# Shaping a minibinder for a cyclic nucleotide-binding domain

The target is a cyclic nucleotide-binding domain-containing protein. Its site is mostly helical, with hydrophobic and aromatic side chains alongside polar and charged ones.

Target sequence: MAVSSPDLKAFLLATPFFGGLSDASLDLLISMLGVREFERGAVIVAEGEAGRSMFVVHSGTLEVSERLESGGAIHMSSLQPGDFFGEMTLLEMQNRSATVIAETPALLYELTAQQLYAFYKADIRAYVIVMQNINRELCRRLRRADARIKMLEMREAGAR

Starting binder, 63 residues: SESLKELLKKFVAVMEPQAKRMGKSKNAKEIKKVVKKVKEALENGELKEAKKIIDKFLKKLFQ

Predicted starting complex, target first:
């Protein structure tokens, strides 16, 4: 089923990245989005490469993995519809920290660094909201990772 | 509606956690310098200067 403009706005406003934007600011940001489609198994971003885009998942499931010093790769997380990634490359001026692969056919929205600057220039209030959304989501991700580490440590202590 | 001063203060509040996450890298030092300059301009009531500093930083960041 094709997503109409009202359906798209409702979807985006329910996601961490776009939450709290006014209708006008959302229309502006939507006008900038690129649409990218990926087949199952496609590499969307590769660890270590330079990247000047971030992405929001509309549909499909993605796998995030990192290379081990010993060789091979380890699964770090999965990305679902509504999730965003790649923002740290733009905001912290670093290369891709992980590889992201489509586990299913996927449709993503893309925002380039150039588009983010244009958005800031056009609507600084909305830009601040987006940055607050990113910070909030990163804090949530960190708290979840800390909780998982605590659970793993408790299992190790109990297994003795 | 928010004043420009309040909005620029929120911008600084967004940038500070970002700089902390980056540790002591060269990039983190640059962001911390920007935050300090913007805060000083805001304390002095120099809103146009504060916005100019932010504009210049983001233009470089997103080039």
């Amino acid at each position: 089923m094709a997503v109409s403009s009202p359906d798209l706005k409702a979807f985006l406003l329910a996601t961490p990245f776009f939450g709290g934007l006014s209708d006008a600011s959302l229309d502006l940001l939507i006008s900038m989005l690129g649409v990218r489609e990926f087949e199952r198994g496609a590499v969307i971003v590769a660890e270590g490469e330079a990247g000047r885009s971030m992405f929001v998942v509309h549909s499909g499931t993605l796998e995030v993995s990192e290379r081990l010093e010993s060789g091979g790769a380890i699964h770090m997380s999965s990305l679902q519809p509504g999730d965003f990634f790649g923002e740290m490359t733009l905001l912290e001026m670093q290369n891709r920290s992980a590889t992201v692969i489509a586990e299913t056919p996927a449709l993503l929205y893309e925002l380039t660094a150039q588009q983010l600057y244009a958005f800031y220039k056009a609507d600084i209030r909305a830009y601040v909201i987006v940055m607050q959304n990113i910070n909030r989501e990163l804090c949530r991700r960190l708290r979840r990772a800390d909780a998982r580490i605590k659970m793993l440590e408790m299992r190790e202590a109990g297994a003795r | 509606s928010e004043s420009l001063k309040e909005l620029l203060k929120k911008f600084v509040a967004v940038m500070e956690p970002q700089a902390k996450r980056m540790g002591k890298s060269k990039n983190a030092k640059e962001i911390k310098k920007v935050v300090k300059k913007v805060k000083e301009a805001l304390e002095n009531g120099e809103l146009k200067e504060a916005k100019k500093i932010i504009d210049k930083f983001l233009k470089k960041l997103f080039q």

Every structure and effect described here is computed, not measured. Each step makes replacements in the template, the best binder so far. Target residues are labelled as such; all others are the binder's.

## The helical face and its edges

Q: In the template, Gln18 hydrogen-bonds to target Leu91, Arg21 pairs with target Glu92 and Asn135, and Lys59 touches target Tyr117. Is Q18L+R21F+K59W worth synthesizing for tighter binding?

A: No, it is predicted to bind worse. Leu18 and Trp59 keep their neighbours and Phe21 reaches target Leu138, Cys139 and Leu142, but this may not repay the lost polar bonds.

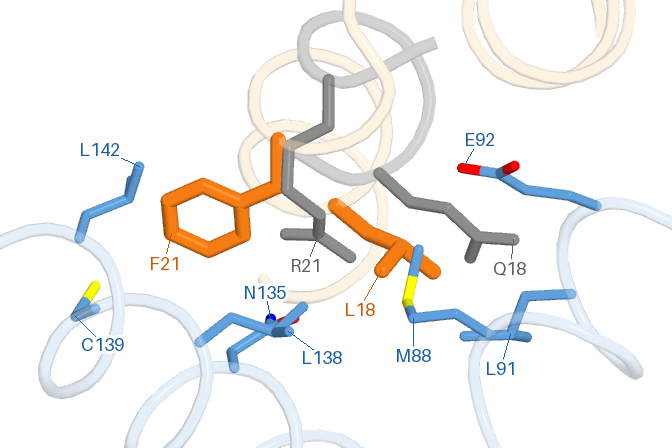
R21F and Q18L near target Leu91, Glu92 and Asn135, with old side chains gray, new ones orange and target residues blue. These views use one predicted model apiece and draw its polar contacts as dashes; some don't hold up in repeat predictions, and the text doesn't count them.

Q: Leu8 grazes target Ile124. Is the effect of L8F on affinity positive, negative or null?

A: Negative, by prediction. Phe8 rests on target Ile124, but Phe11 loses target Tyr127 and Val128, suggesting that the added bulk unsettles it.

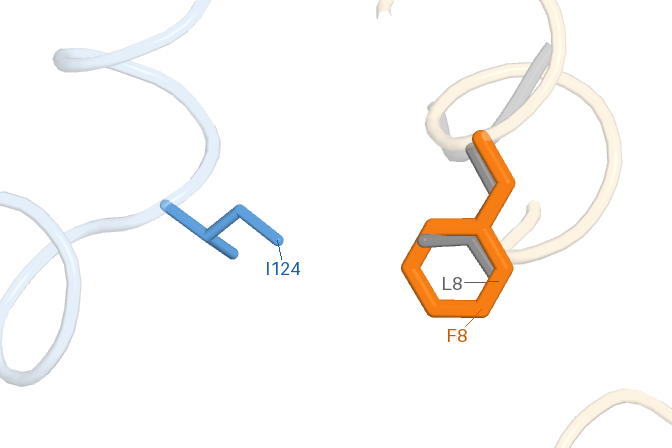
L8F beside target Ile124.

Q: Glu2 forms a salt bridge with target Arg125, and Ile54 lies against target Tyr120. Would E2F+I54S be preferred over the template?

A: No, the template is expected to bind far better. No reliable pose emerges, though losing both charge pairing and hydrophobic contact is a plausible cause.

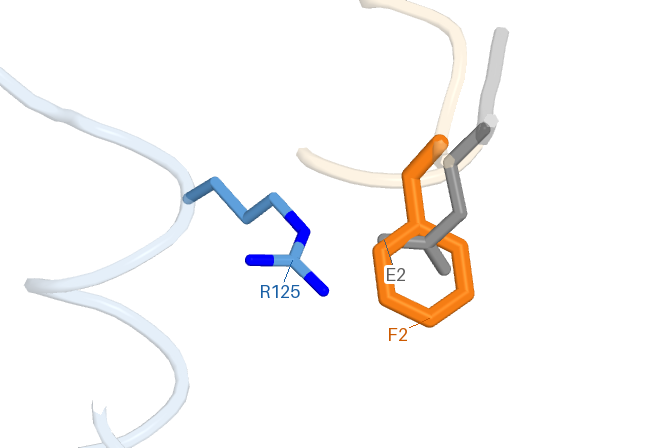
E2F beside target Arg125.

Q: Leu8 borders target Ile124, while Phe11 and Phe62 cover the surface around target Tyr127. Is L8Q+F11E+F62R worth trying?

A: Probably not; binding is predicted to fall sharply. The variant's placement is uncertain, but charges likely suit this hydrophobic surface poorly.

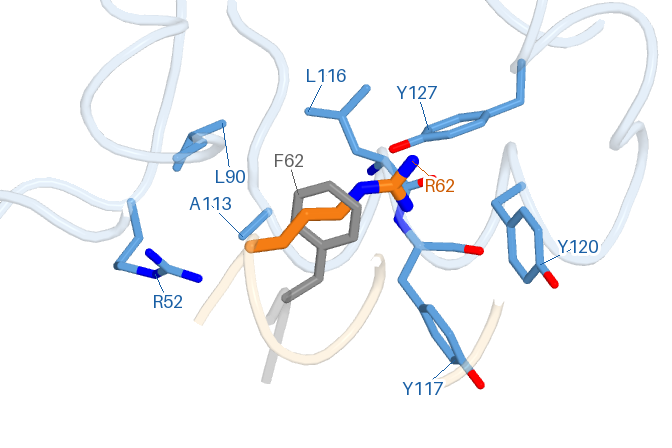
F62R, laid onto the template's pose, near target Leu116, Tyr117 and Tyr127.

Q: Asn27 bonds to the backbone of target Glu92 and Met93, and Leu61 contacts target Arg52 and Met93. Should N27K+L61I keep, gain or lose binding?

A: A loss is expected. Ile61 retains both contacts, but Lys27 bonds only to target Met93, so the missing hydrogen bond may matter.

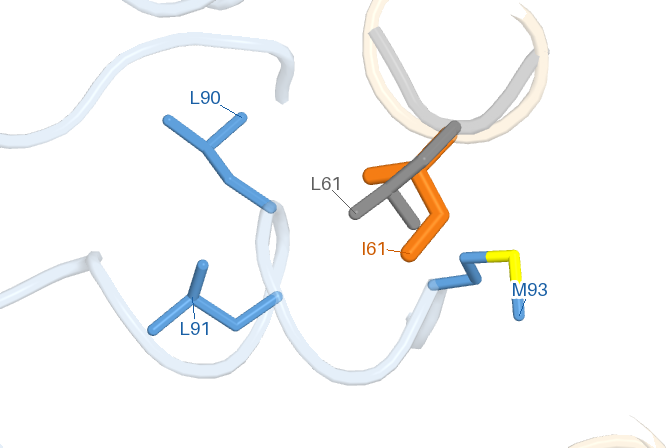
L61I near target Leu90, Leu91 and Met93.

## Helix 1 against the target helix

Q: Val14 sits against target Met131 and Gln132. Is V14A worth making for tighter binding?

A: Yes, predicted binding improves, and this becomes the template. Ala14 keeps target Met131, which Phe11 now also reaches, while Pro17 meets target Asn135 and Lys51 meets target Ile124. The smaller side chain probably lets the helices settle closer.

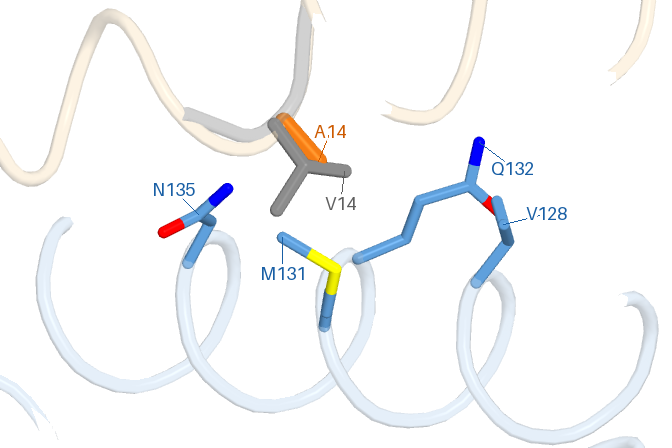
V14A near target Met131, Gln132 and Asn135.

Q: Leu7 contacts target Ile124, Arg125 and Val128. What does L7F do to affinity?

A: The predicted effect is strongly negative. Phe7 reaches target Tyr120, but Phe11 loses target Tyr120 and Ile124, and Glu2 loses its backbone bond to target Arg125. The two phenyl rings may compete for space.

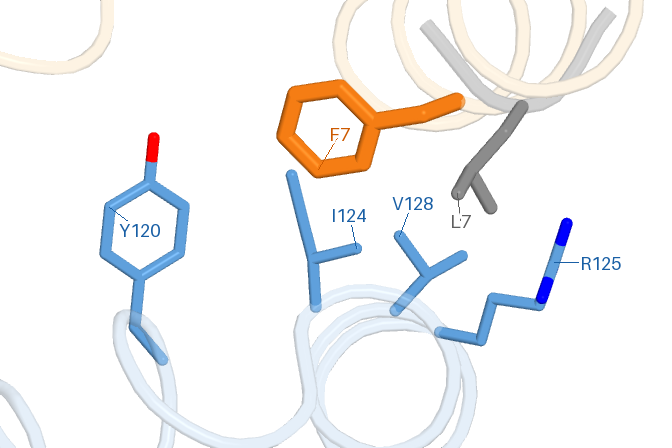
L7F among target Tyr120, Ile124, Arg125 and Val128.

## Around target Leu91 and Val128

Q: Glu30 and Ile31 only brush target Met93 and Leu91, respectively. Would E30L+I31Y engage the target better than the template?

A: Yes, it is modelled to bind better and is carried forward. Leu30 stays peripheral, while Tyr31 bonds to the backbone of target Leu91 as Gln18 lets go of it. Tyrosine's reach and hydroxyl may help, though neither replacement is tested alone.

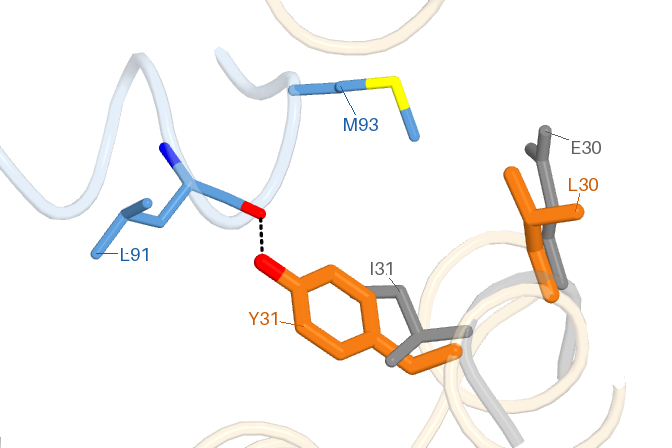
I31Y and E30L beside target Leu91 and Met93.

Q: Phe11 nestles around target Tyr127, Arg21 contacts target Asn135 and Leu138, and Asn27 bonds to target Glu92 and Met93. Is F11L+R21I+N27Q worthwhile?

A: Probably; a gain in binding is predicted, and all three enter the template. Leu11 fits against target Tyr120, Tyr127 and Val128, and Ile21 against target Leu138. Gln27 bonds to target Leu91's backbone, and Gln18 to target Asn135. These rearranged bonds may contribute, but no single replacement can be credited.

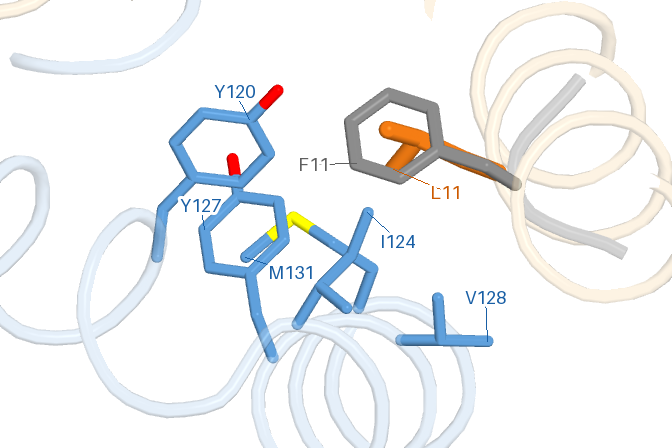
F11L among target Tyr120, Tyr127 and Val128.

Q: Glu2 pairs with target Arg125, Lys10 touches target Val128, and Leu11 meets target Tyr120, Tyr127 and Val128. Is E2H+K10Y+L11Y expected to keep, gain or lose binding?

A: A large loss is predicted. The salt bridge disappears, Tyr10 makes little contact, and Tyr11 shifts to target Tyr127 and Met131, perhaps being too large or polar for leucine's place.

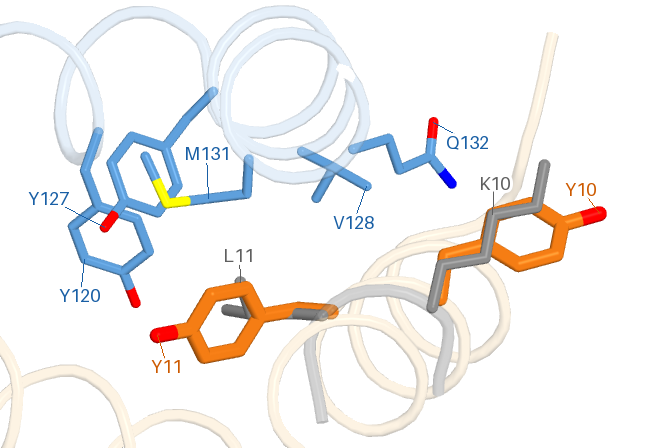
L11Y and K10Y near target Tyr127, Val128 and Met131.

## The target's tyrosines and their surroundings

Q: Leu58 touches target Tyr117, Tyr120 and Tyr127, and Lys59 shares the first. Does L58Y+K59E merit synthesis for tighter binding?

A: Probably not; predicted binding is about the same, so the template stays. Both new side chains keep those partners, suggesting tolerant positions.

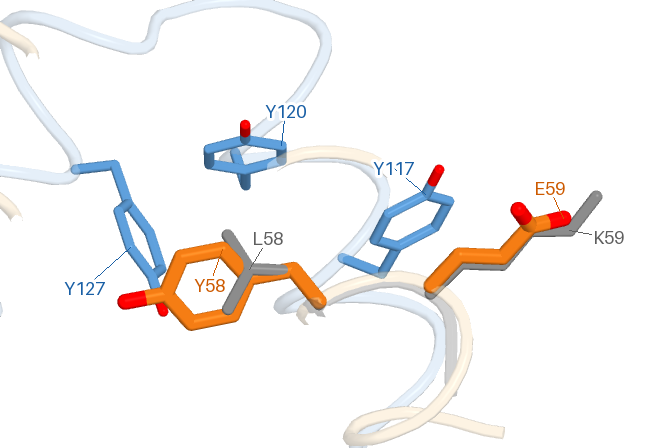
L58Y and K59E near target Tyr117, Tyr120 and Tyr127.

Q: Leu7 now leans on target Arg125. Is the effect of L7T positive, negative or null?

A: Essentially null, as computed. Thr7 touches target Ile124 and Arg125, so a smaller side chain apparently suffices.

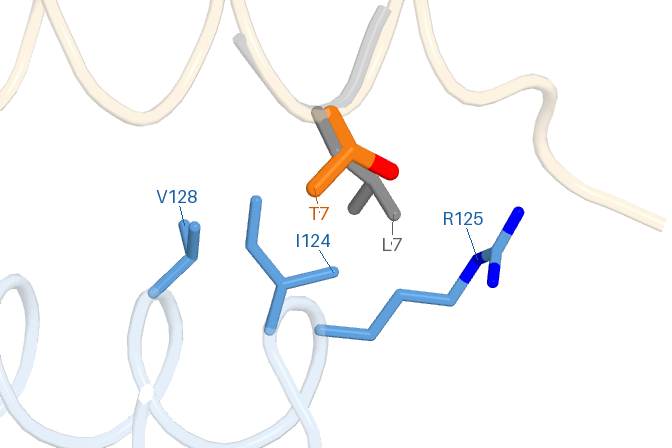
L7T near target Ile124, Arg125 and Val128.

Q: Lys24, in a loop, has no lasting target contact, and Leu58 meets the three target tyrosines. Would K24P+L58Y be preferred over the template?

A: No, neither is predicted to bind better. Pro24 also lacks a steady partner and Tyr58 keeps all three, which may explain the tie.

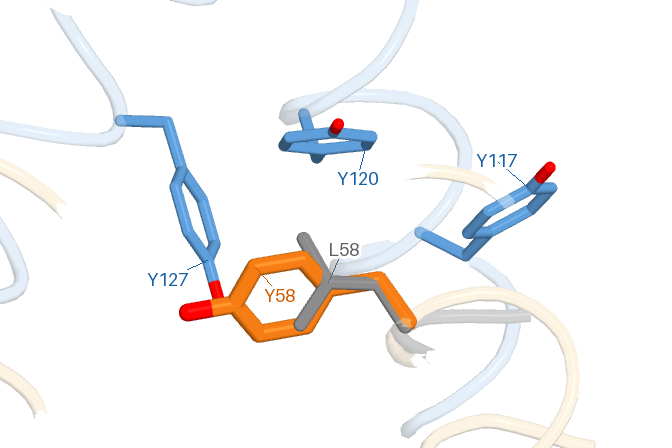
L58Y against target Tyr117, Tyr120 and Tyr127.

Q: Glu2 pairs with target Arg125, Lys51 lies near target Lys121, and Phe62 contacts target Leu91, Ala113, Leu116, Tyr117 and Tyr127. Is E2D+K51R+F62Y worth it?

A: Not for binding; little change is expected. Asp2 loses the salt bridge, while Arg51 hydrogen-bonds to target Tyr120 and Tyr62 to target Tyr127. Gains and losses may cancel.

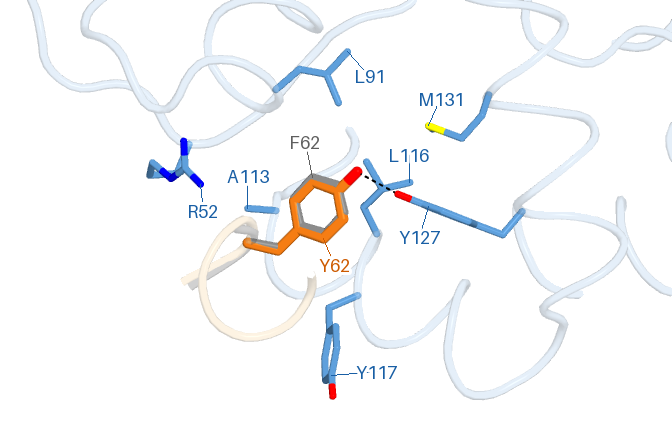
F62Y near target Ala113, Leu116, Tyr117 and Tyr127.

Q: Ile21 rests on target Leu138, and Leu58 on the target tyrosines. Will I21W+L58V keep, gain or lose binding?

A: It is predicted to keep it, leaving the template unchanged. Trp21 adds target Asn135 while Val58 gives up target Tyr127, possibly an even trade.

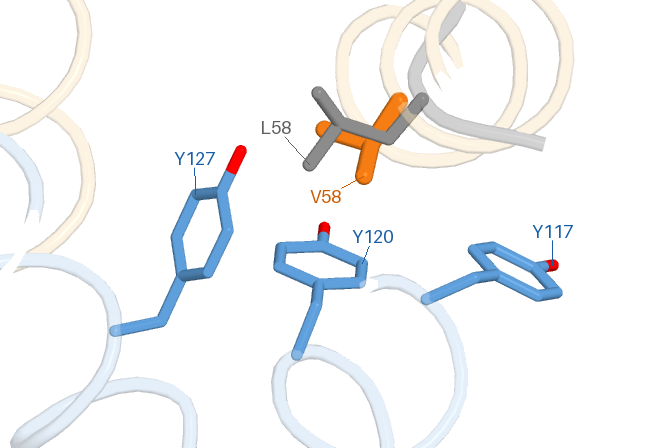
L58V near target Tyr117, Tyr120 and Tyr127.

## The hydrophobic middle and its flanks

Q: Glu2 pairs with target Arg125, and Leu11 and Leu58 share target Tyr120 and Tyr127. Is E2S+L11N+L58Y worth synthesizing?

A: No, weaker binding is predicted. Ser2 disengages, and Asn11 retains only target Val128. Since L58Y and loss of that salt bridge appear in neutral steps, polar Asn11 is the likeliest cause.

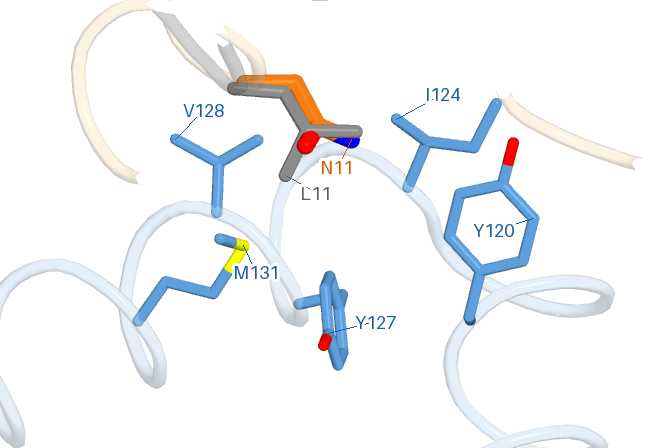
L11N near target Tyr120, Tyr127 and Val128.

Q: Met22 touches target Leu91 and Glu92, and Tyr31 bonds to target Leu91's backbone. How does M22Y+Y31M affect affinity?

A: Negatively, in the prediction. Tyr22 adds target Met88, but Met31 and Gln27 make no bond to target Leu91, a loss that probably outweighs the extra packing.

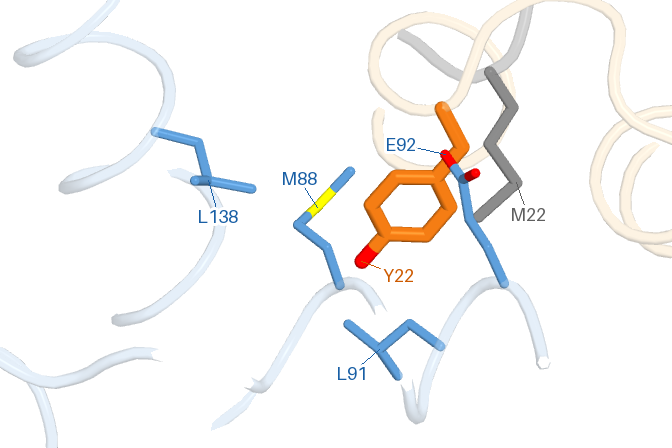
M22Y near target Met88, Leu91 and Glu92.

Q: Leu11 meets target Tyr120, Tyr127 and Val128, and Gln27 bonds to target Leu91. Would L11M+Q27R be the better choice?

A: No, the template is predicted to bind better. Met11 adds target Ile124, while Arg27 lies against target Glu92 and Met93 without the backbone bond, which may be the costlier change.

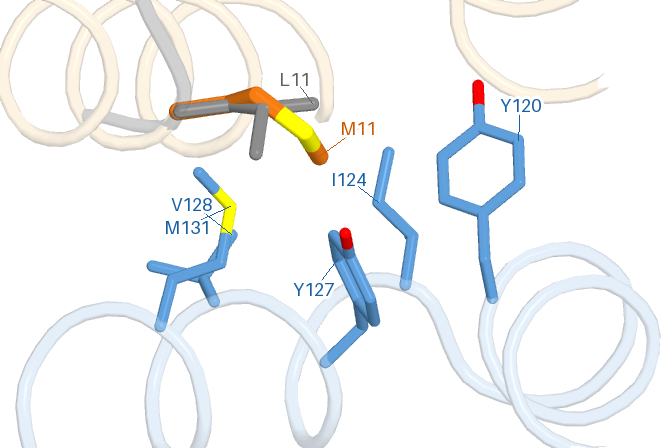
L11M among target Tyr120, Ile124, Tyr127 and Val128.

Q: Leu11 covers that same hydrophobic patch, and Leu61 contacts target Arg52, Leu91 and Met93. Is L11R+L61K worth trying?

A: Probably not; predicted binding drops steeply. There is no dependable pose to inspect, but burying two positive charges is likely unfavorable.

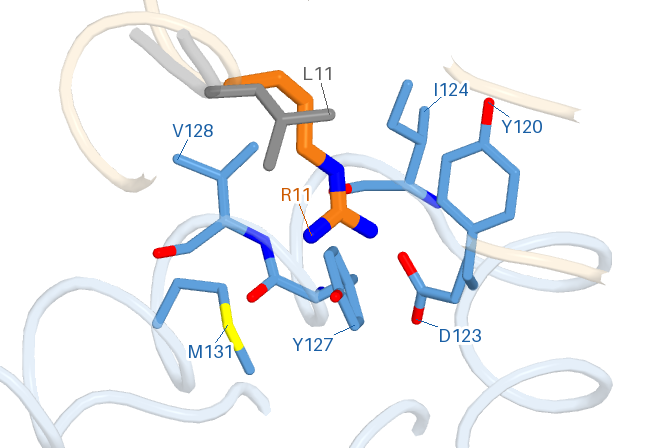
L11R, laid onto the template's pose, near target Tyr120, Tyr127 and Val128.

## The whole interface

The best design carries F11L+V14A+R21I+N27Q+E30L+I31Y. Its interface is confidently modelled, and it is predicted to bind far better than the start.

Final sequence: SESLKELLKKLVAAMEPQAKIMGKSKQAKLYKKVVKKVKEALENGELKEAKKIIDKFLKKLFQ

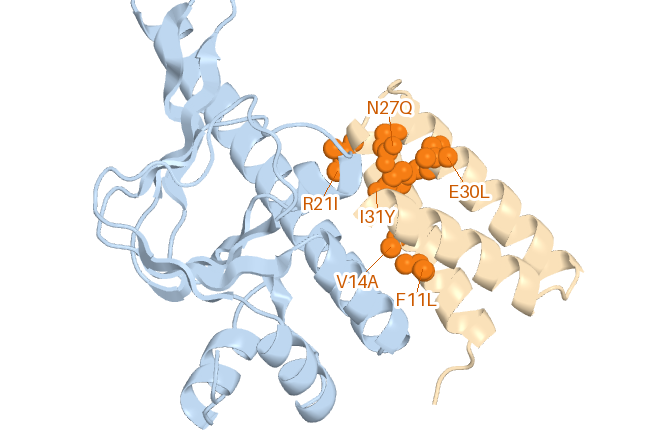
The final complex, with the target pale blue, the binder pale orange and side chains that differ from the start as orange spheres.

The predictions favor hydrophobic side chains at binder positions 11, 58 and 62, covering target Tyr117, Tyr120, Tyr127 and Val128. Leucine or phenylalanine serves at 11, while tyrosine or valine at 58 and tyrosine at 62 appear tolerated. They also favor a small alanine at 14, and designs in which Gln27 and Tyr31 hydrogen-bond to target Leu91's backbone.

They disfavor phenylalanine at binder positions 7 and 8. Judging from combined replacements, they also disfavor polar or charged residues at 11 and charges at 61 or 62. On this target, added contact seems a poor bargain when it displaces a neighbour from the hydrophobic patch.